# Nanobody mutations at a dynein light chain interface

Target, dynein light chain from Opisthorchiidae: MSEETQQRAVVKSAVMSEEMLNEAIYISADVVKKHKKQKKIAEEVKKAMDKKYGPTWHCVVGKDYGSFVTFDAKNLLFFYLDDQAILLFKRG

Starting nanobody, numbered sequentially along the chain: QVQLVESGGGLVQAGGSLRLSCAASGRTSSIDVMAWFRQAPGKEREFVAAVRRGGLEVYADSVKGRFTISRDNAKNTVFLQMNSLKPEDTAVYYCAAVLAGSKHGLQTGWEYWGQGTQVTVSS

Predicted structure:
């Protein structure tokens, strides 16, 4: 059983296909395991999303914040990964 | 290929608990993610919870703290423990799965679905 390190995600808001939602959360989970600084996490998640789904993605990582952004249709995700709030959206 | 069969639904009073099970059969060694969705009458199907073979759990905000997803990889079974049930939780609950390495699985969303199990929460 390989569940000693249990990450948990809670989806707060999603306007995104179920497939992309799943992949975005797993990309984010892998990045958070590798990096501790929030700016680095945001950078690496954005880069991975750009590579997989095309530009232009934006990512904000923090502990607790409100957000309101304009985004390209079906390309918005806001979720908690453990205690990290991650906003991910495509615009531009 | 993969078949999913849900069980454990039923009628329960508000505040009560139910435990749903979903057993996978067929080519189960490739299953990466198993999930629960639900659909109430007249509403769109909504995501409830998912768990990856590697242990990451994902929850919708509406069920956080009340529902717990778990997975027995040896039995290829996923469970949904539903506590503090509300009338709003009344729905048909569907099990779903995505295979690892499927060339179309991630692009087309969830590849395999069960037939559903009814959960009814009375006030």

Every structure, gain, loss and neutral result described here was computed rather than measured.

## The CDR2 strand and CDR3 loop

The first mutant, E57Y/L106H/W110Y, was predicted to improve binding greatly over the starting design. In CDR2, Y57 gave up a salt bridge to target R8 but kept the backbone hydrogen bonds to target Q7 and A9. In CDR3, H106 settled against target K52, and position 110 moved from target E18 to N22. Binder R45 and R52 gained salt bridges to target E18 and D30, respectively, which may have outweighed the lost one. This mutant became the reference, the basis for subsequent mutations and comparisons.

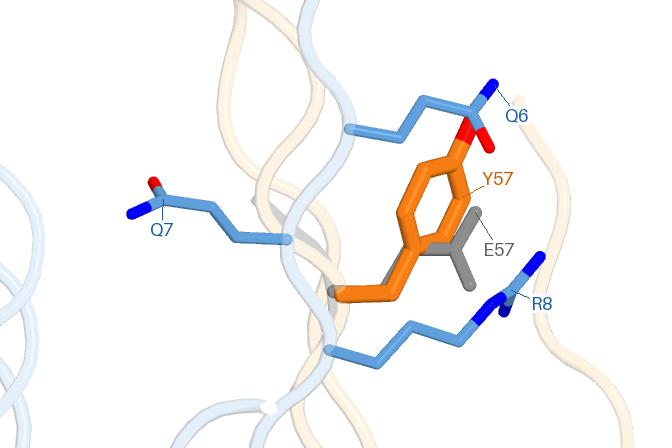
E57Y beside target Q6, Q7 and R8, with the old side chain gray, the new one orange and target residues blue. Here and below, any dashes link polar atoms that lie close in one sampled model; some don't hold up in repeat predictions, and the text doesn't count them.

Adding Y59F/Q107Y/G109R gave a predicted gain. F59 kept its backbone bonds to target A9 and V11 and now lay against R8, while Y107 had no stable partner. R109 reached target E19, which glycine had only grazed, plausibly suiting that acidic surface. All three mutations were carried into the new reference.

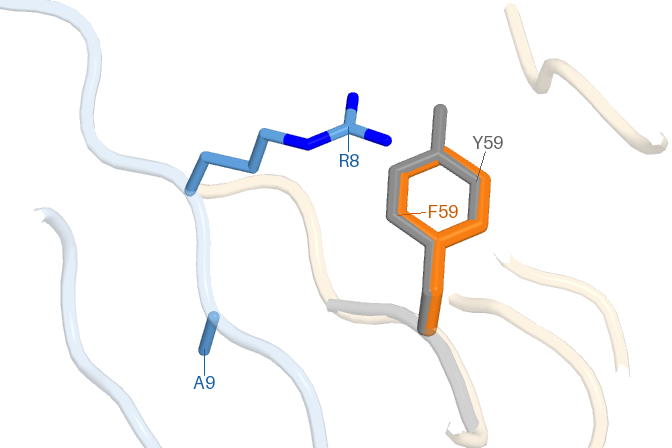
Y59F beside target R8 and A9.

R52G/Y57F/V98I was computed to be strongly unfavorable. Removing the R52 side chain nearly abolished its contact with target Y26, and F57 lost the contact that tyrosine made with target Q6 in the reference. Closer packing of I98 against target N22 apparently did not compensate.

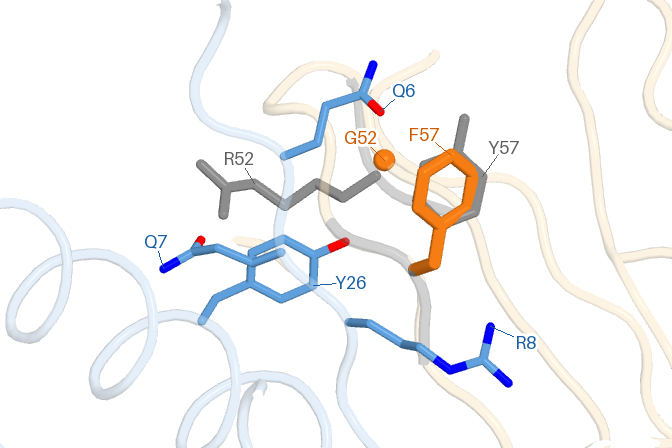
Y57F and R52G with target Q6, Q7, R8 and Y26.

R52L/Y57T/T108Y came out far behind in the prediction. Binder T108 had hydrogen-bonded to target E19 and N22 and rested against E23, whereas the bulkier tyrosine only contacted N22. L52 still met target Y26, but T57 left target Q6, and binder G55 lost its backbone bond to target Q7.

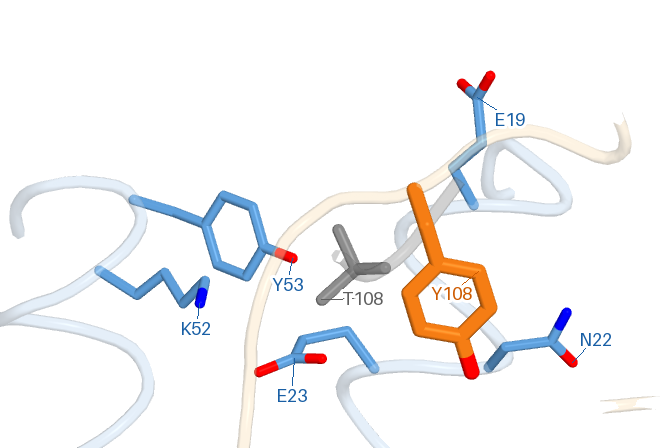
T108Y among target E19, N22, E23, K52 and Y53.

With H106L/T108S/R109G, predicted binding was essentially unchanged, and the reference was retained. The pose shifted, placing L106 against target N22, I25 and Y26 and letting S108 hydrogen-bond to N22. These contacts may have offset the loss of binder R109's contact with target E19 and binder R45's salt bridge to target E18.

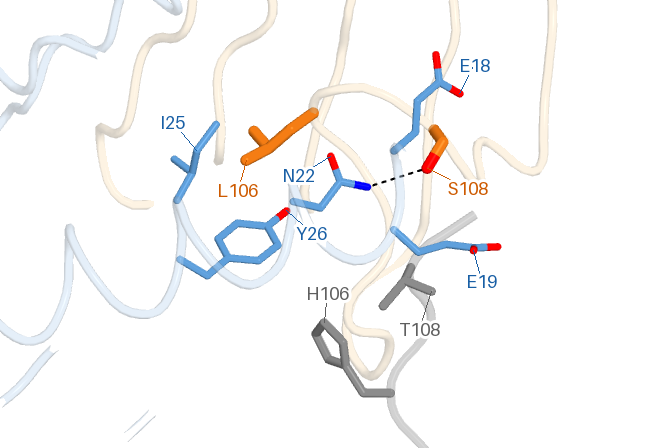
T108S and H106L with target E18, E19, N22, I25 and Y26, the old binder overlaid on the new pose.

G55L/F59Y/Y110W underperformed in silico. L55 and Y59 preserved the backbone pairing, L55 additionally reached target E4, and W110 covered target E18 as well as N22. The contacts did not explain the loss.

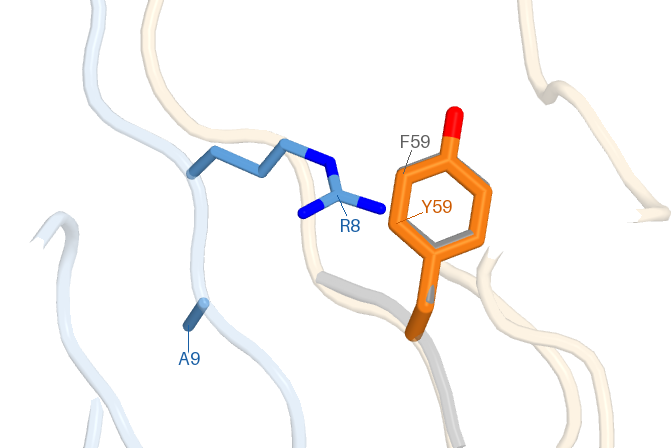
F59Y beside target R8 and A9.

L56A/T108Y/Y110G brought a large predicted loss. The complex could not be modelled reliably, leaving the new contacts unknown. In the reference, L56 had lain against target Q7 and A29, and Y110 against target N22, so truncating both while enlarging T108 may have disturbed CDR2 and CDR3 at once.

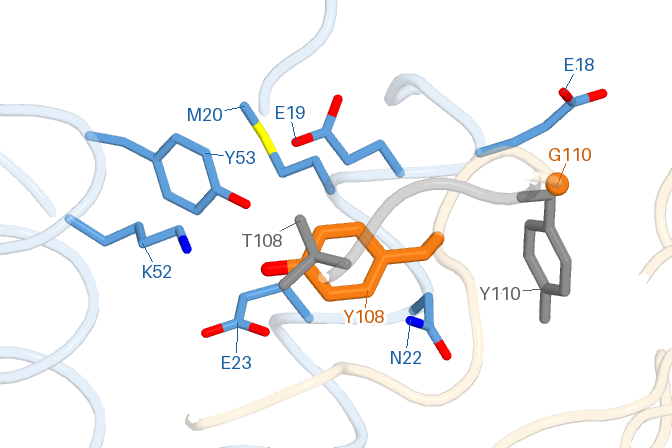
T108Y and Y110G near target E18, E19, N22 and E23, the mutant overlaid on the reference pose.

## The CDR2 turn and the target helix

G54D/G55Y/V98L was predicted to impair binding. D54 formed a salt bridge with target K33 but also sat near the like-charged target D30. Y55 lost the backbone bond to target Q7, perhaps because the turn favored glycine's flexibility, and L98 only skimmed target N22 and Y26.

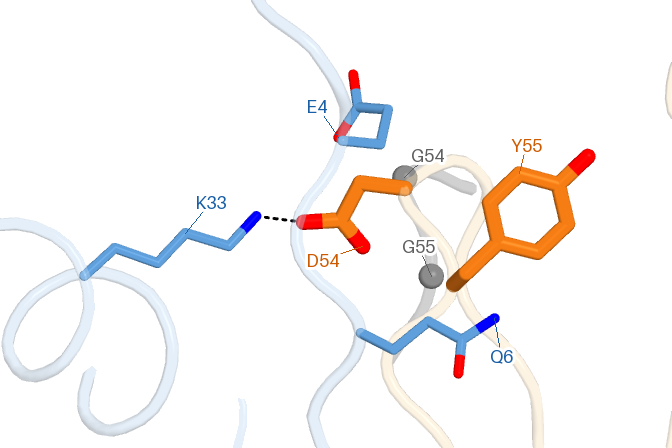
G55Y and G54D with target E4, Q6 and K33.

G55S/Y57M/Y110K underperformed by a wide margin in silico. S55 lost the backbone bond to target Q7, M57 no longer met target Q6, and K110 found no lasting partner where tyrosine had contacted target N22. A new salt bridge from binder R109 to target E23 did not rescue the mutant.

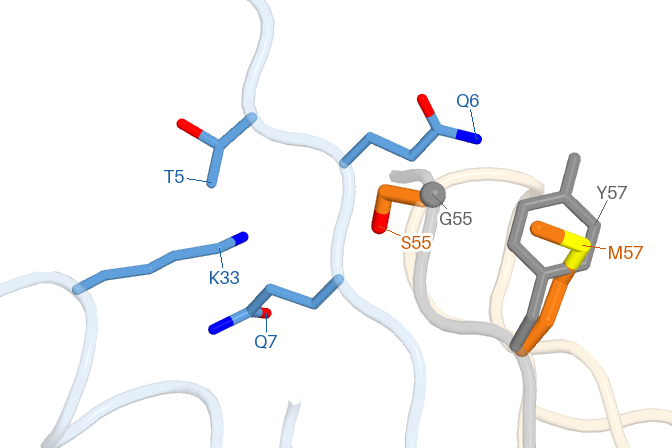
Y57M and G55S with target T5, Q6, Q7 and K33.

For V58M/T108Q/Y110R, the computed effect was strongly unfavorable. M58 retained valine's contacts with target A9 and I25 and extended to Y26. Neither Q108 nor R110 engaged the target steadily, suggesting that these long polar side chains weakened CDR3's hold on the helix.

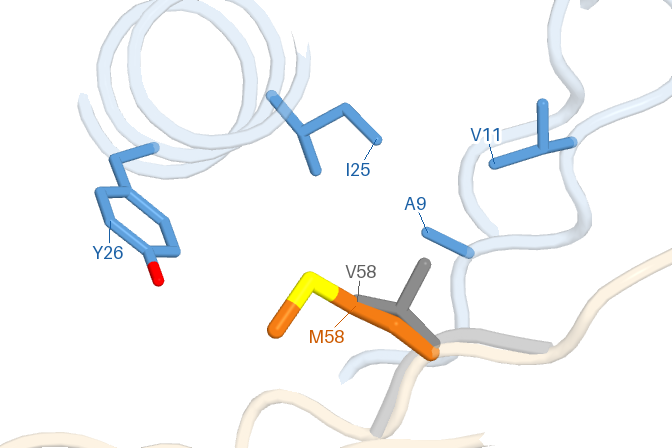
V58M among target A9, V11, I25 and Y26.

R52L/L56V/R109Y came out level with the reference in the prediction and was not kept. Position 52 moved from target Y26 to N22 and I25, and Y109 spread over target E18, E19 and N22, hydrogen-bonding to the last. The shorter V56 drew back from target Q7 and A29, and binder R45 lost its salt bridge, so the changes may have cancelled.

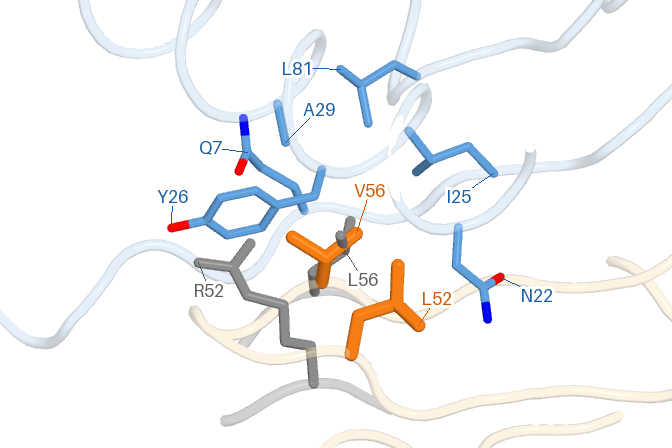
L56V and R52L with target Q7, N22, I25, Y26, A29 and L81.

Y57M/F59Y/T108S was predicted to impair binding severely. M57 traded target Q6 for R8, while the backbone bonds from binder positions 59 and 55 to target V11 and Q7 disappeared. S108 kept none of threonine's hydrogen bonds, so both strand and helix contacts appeared to loosen.

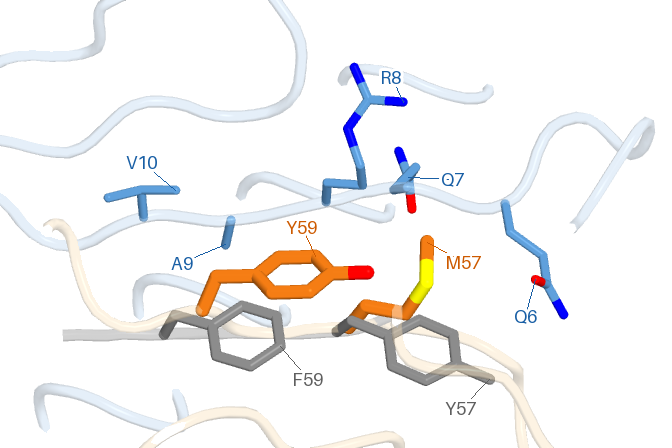
F59Y and Y57M along target Q6 to V10.

G55A/L56Q/Y110F fell far behind in the prediction. No dependable pose emerged to explain why. Making L56 polar may have disrupted its packing against target Q7 and A29, although the added methyl at binder position 55 or the missing hydroxyl at 110 could also have mattered.

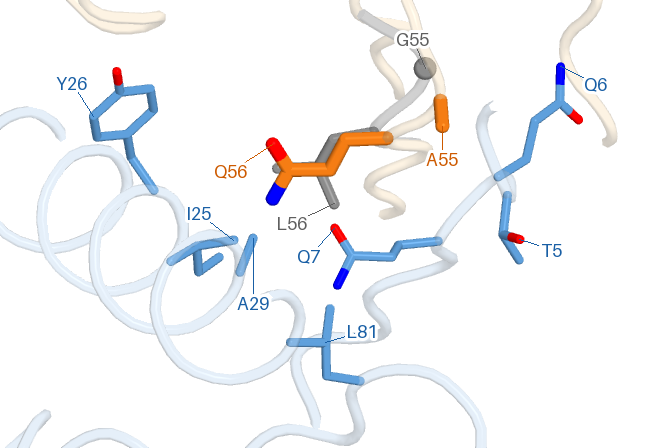
L56Q and G55A near target Q6, Q7, I25, Y26 and A29.

## CDR3 on the helix and CDR2 on the strand

V98I/T108S/Y110W produced a predicted loss. I98 stayed at the fringe of target N22, and W110 broadened its contact to include target E18 and E19. S108 hydrogen-bonded to target E23 in place of E19 and N22, possibly a poorer arrangement than threonine's.

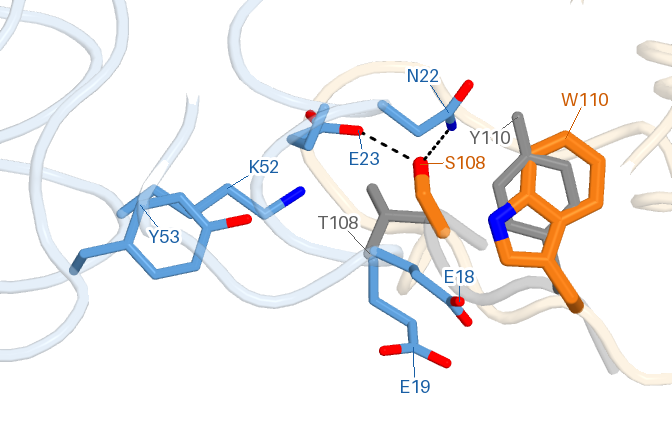
T108S and Y110W near target E18, E19, N22 and E23.

G54L/L56A/Y57R underperformed markedly in silico, and its placement on the target was too uncertain to assign contacts. Alanine would remove most of the side chain that had met target Q7 and A29, and R57 would bring a positive charge near target R8. Either could have contributed, as could the added bulk of L54 in the CDR2 turn.

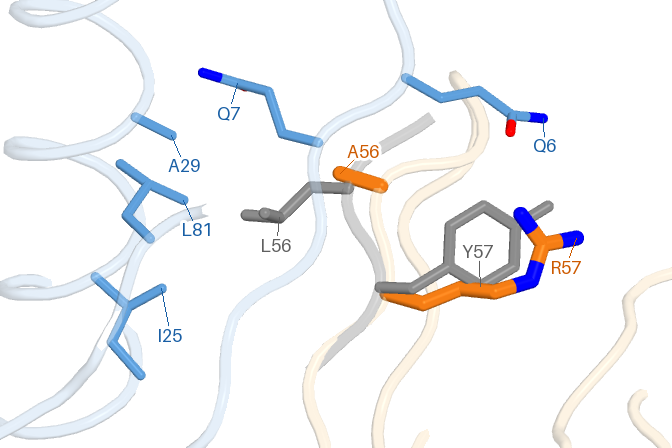
L56A and Y57R near target Q6, Q7, I25, A29 and L81, the mutant overlaid on the reference pose.

Y57F/T108A/R109Y was computed to be highly unfavorable. F57 preserved tyrosine's contacts. A108 lay against target N22, E23 and Y26 and made a backbone bond to E23, but lacked the hydroxyl to bond with E19. Y109 also left target E19, so release of that glutamate may have played a part.

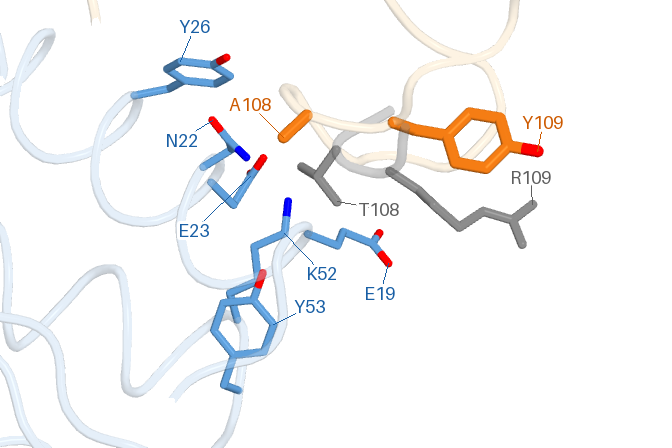
T108A and R109Y near target E19, N22, E23 and Y26.

The result for T108V/R109M/Y110L was a large predicted loss. V108, similar to threonine in shape but without its hydroxyl, made no persistent contact. M109 remained on target E19, while L110 met target E18 instead of N22. Losing the hydrogen bonds to this polar stretch of helix was a plausible cause.

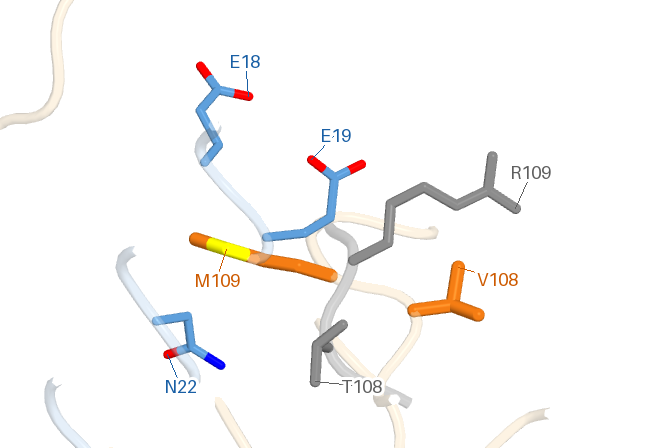
T108V and R109M with target E18, E19 and N22, the old binder overlaid on the new pose.

G55D/Y57E/R109Y was predicted to impair binding substantially. D55 kept the backbone bond to target Q7 and added a salt bridge to K33, and Y109 still lay against target E19. E57 maintained the strand pairing but left target Q6 without recovering the starting design's salt bridge to R8, and binder T108 came away from target E23. These modest changes did not readily account for so large an effect.

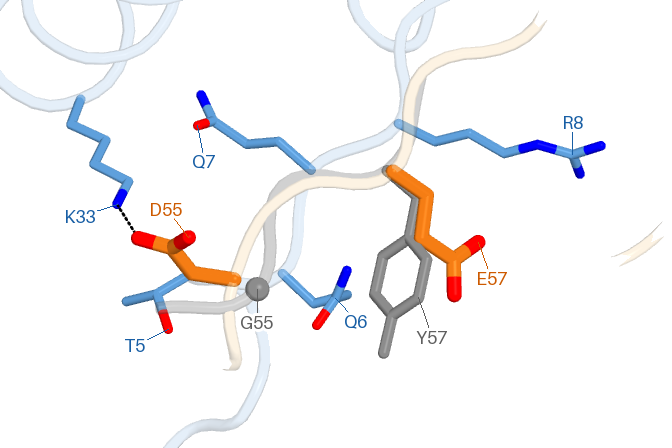
Y57E and G55D with target Q6, Q7, R8 and K33.

Y57L/H104S/H106I came out ahead in the prediction and became the reference. L57 kept tyrosine's contact with target Q6 and its backbone bonds to Q7 and A9, while S104 only brushed target N22. The pose shifted, and where H106 had grazed target E23 and K52, I106 lay against Y26 and made backbone hydrogen bonds to N22 and Y26. Binder Y107 now reached target V11 and E18. This new seating of CDR3 may have outweighed the loss of binder F37's and R45's contacts with target E18, although no mutation could be credited alone.

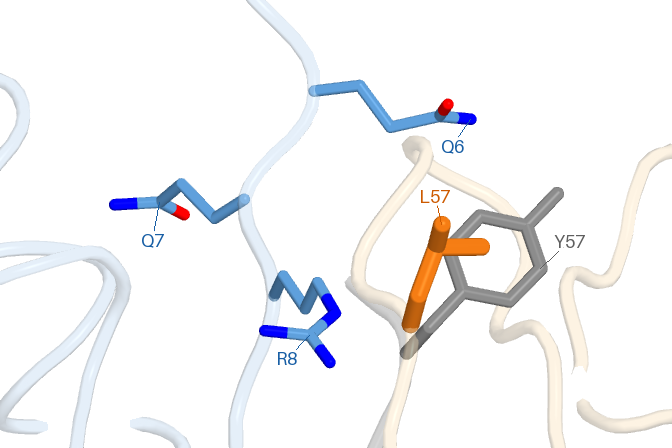
Y57L beside target Q6, Q7 and R8.

## The interface as a whole

The last mutant was the best design overall and far outperformed the starting nanobody in silico. It differed from the start by E57L, Y59F, H104S, L106I, Q107Y, G109R and W110Y, and its interface was modelled with confidence.

Final nanobody: QVQLVESGGGLVQAGGSLRLSCAASGRTSSIDVMAWFRQAPGKEREFVAAVRRGGLLVFADSVKGRFTISRDNAKNTVFLQMNSLKPEDTAVYYCAAVLAGSKSGIYTRYEYWGQGTQVTVSS

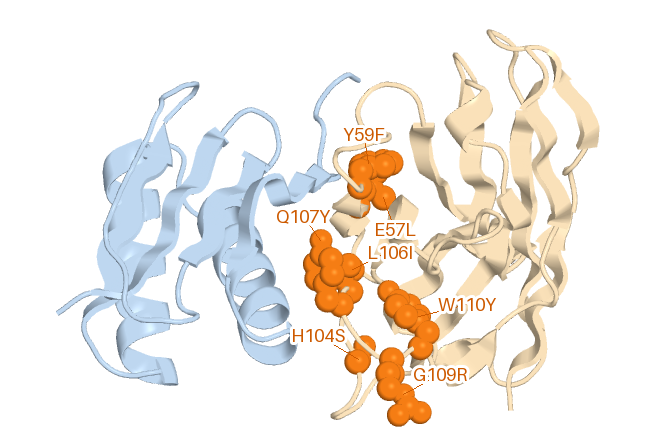
The final complex, with the target pale blue, the binder pale orange and side chains that differ from the start as orange spheres.

The predictions favored a binder that paired CDR2 with the target's strand and laid CDR3 on the neighboring helix. Binder positions 57 and 59 supplied backbone bonds to target Q7 and A9, with leucine or tyrosine at 57 against Q6 and phenylalanine at 59 against R8. Around them, the final design used hydrophobic L56 and V58 for packing, R52 to cover target Y26, and framework D61 for a salt bridge to target K12. On the helix, it placed aliphatic I106 against target Y26 and aromatic Y107 across target E18, L21 and N22, both making backbone hydrogen bonds to N22.

Because mutations came in groups, what to avoid could only be inferred. The predictions disfavored every mutant that replaced binder G54 or G55, and those with alanine or glutamine at 56 lacked a reliable pose. Every replacement of Y110 accompanied a predicted loss, as did every replacement of T108 except one in a shifted pose, although neither residue was among the final design's main contacts. Extra salt bridges to target K33 or E23 were not sufficient for a gain. Overall, the predictions favored keeping the glycine turn, the hydrophobic CDR2 strand, T108 and Y110, with aliphatic and aromatic CDR3 side chains covering the helix around target N22 and Y26.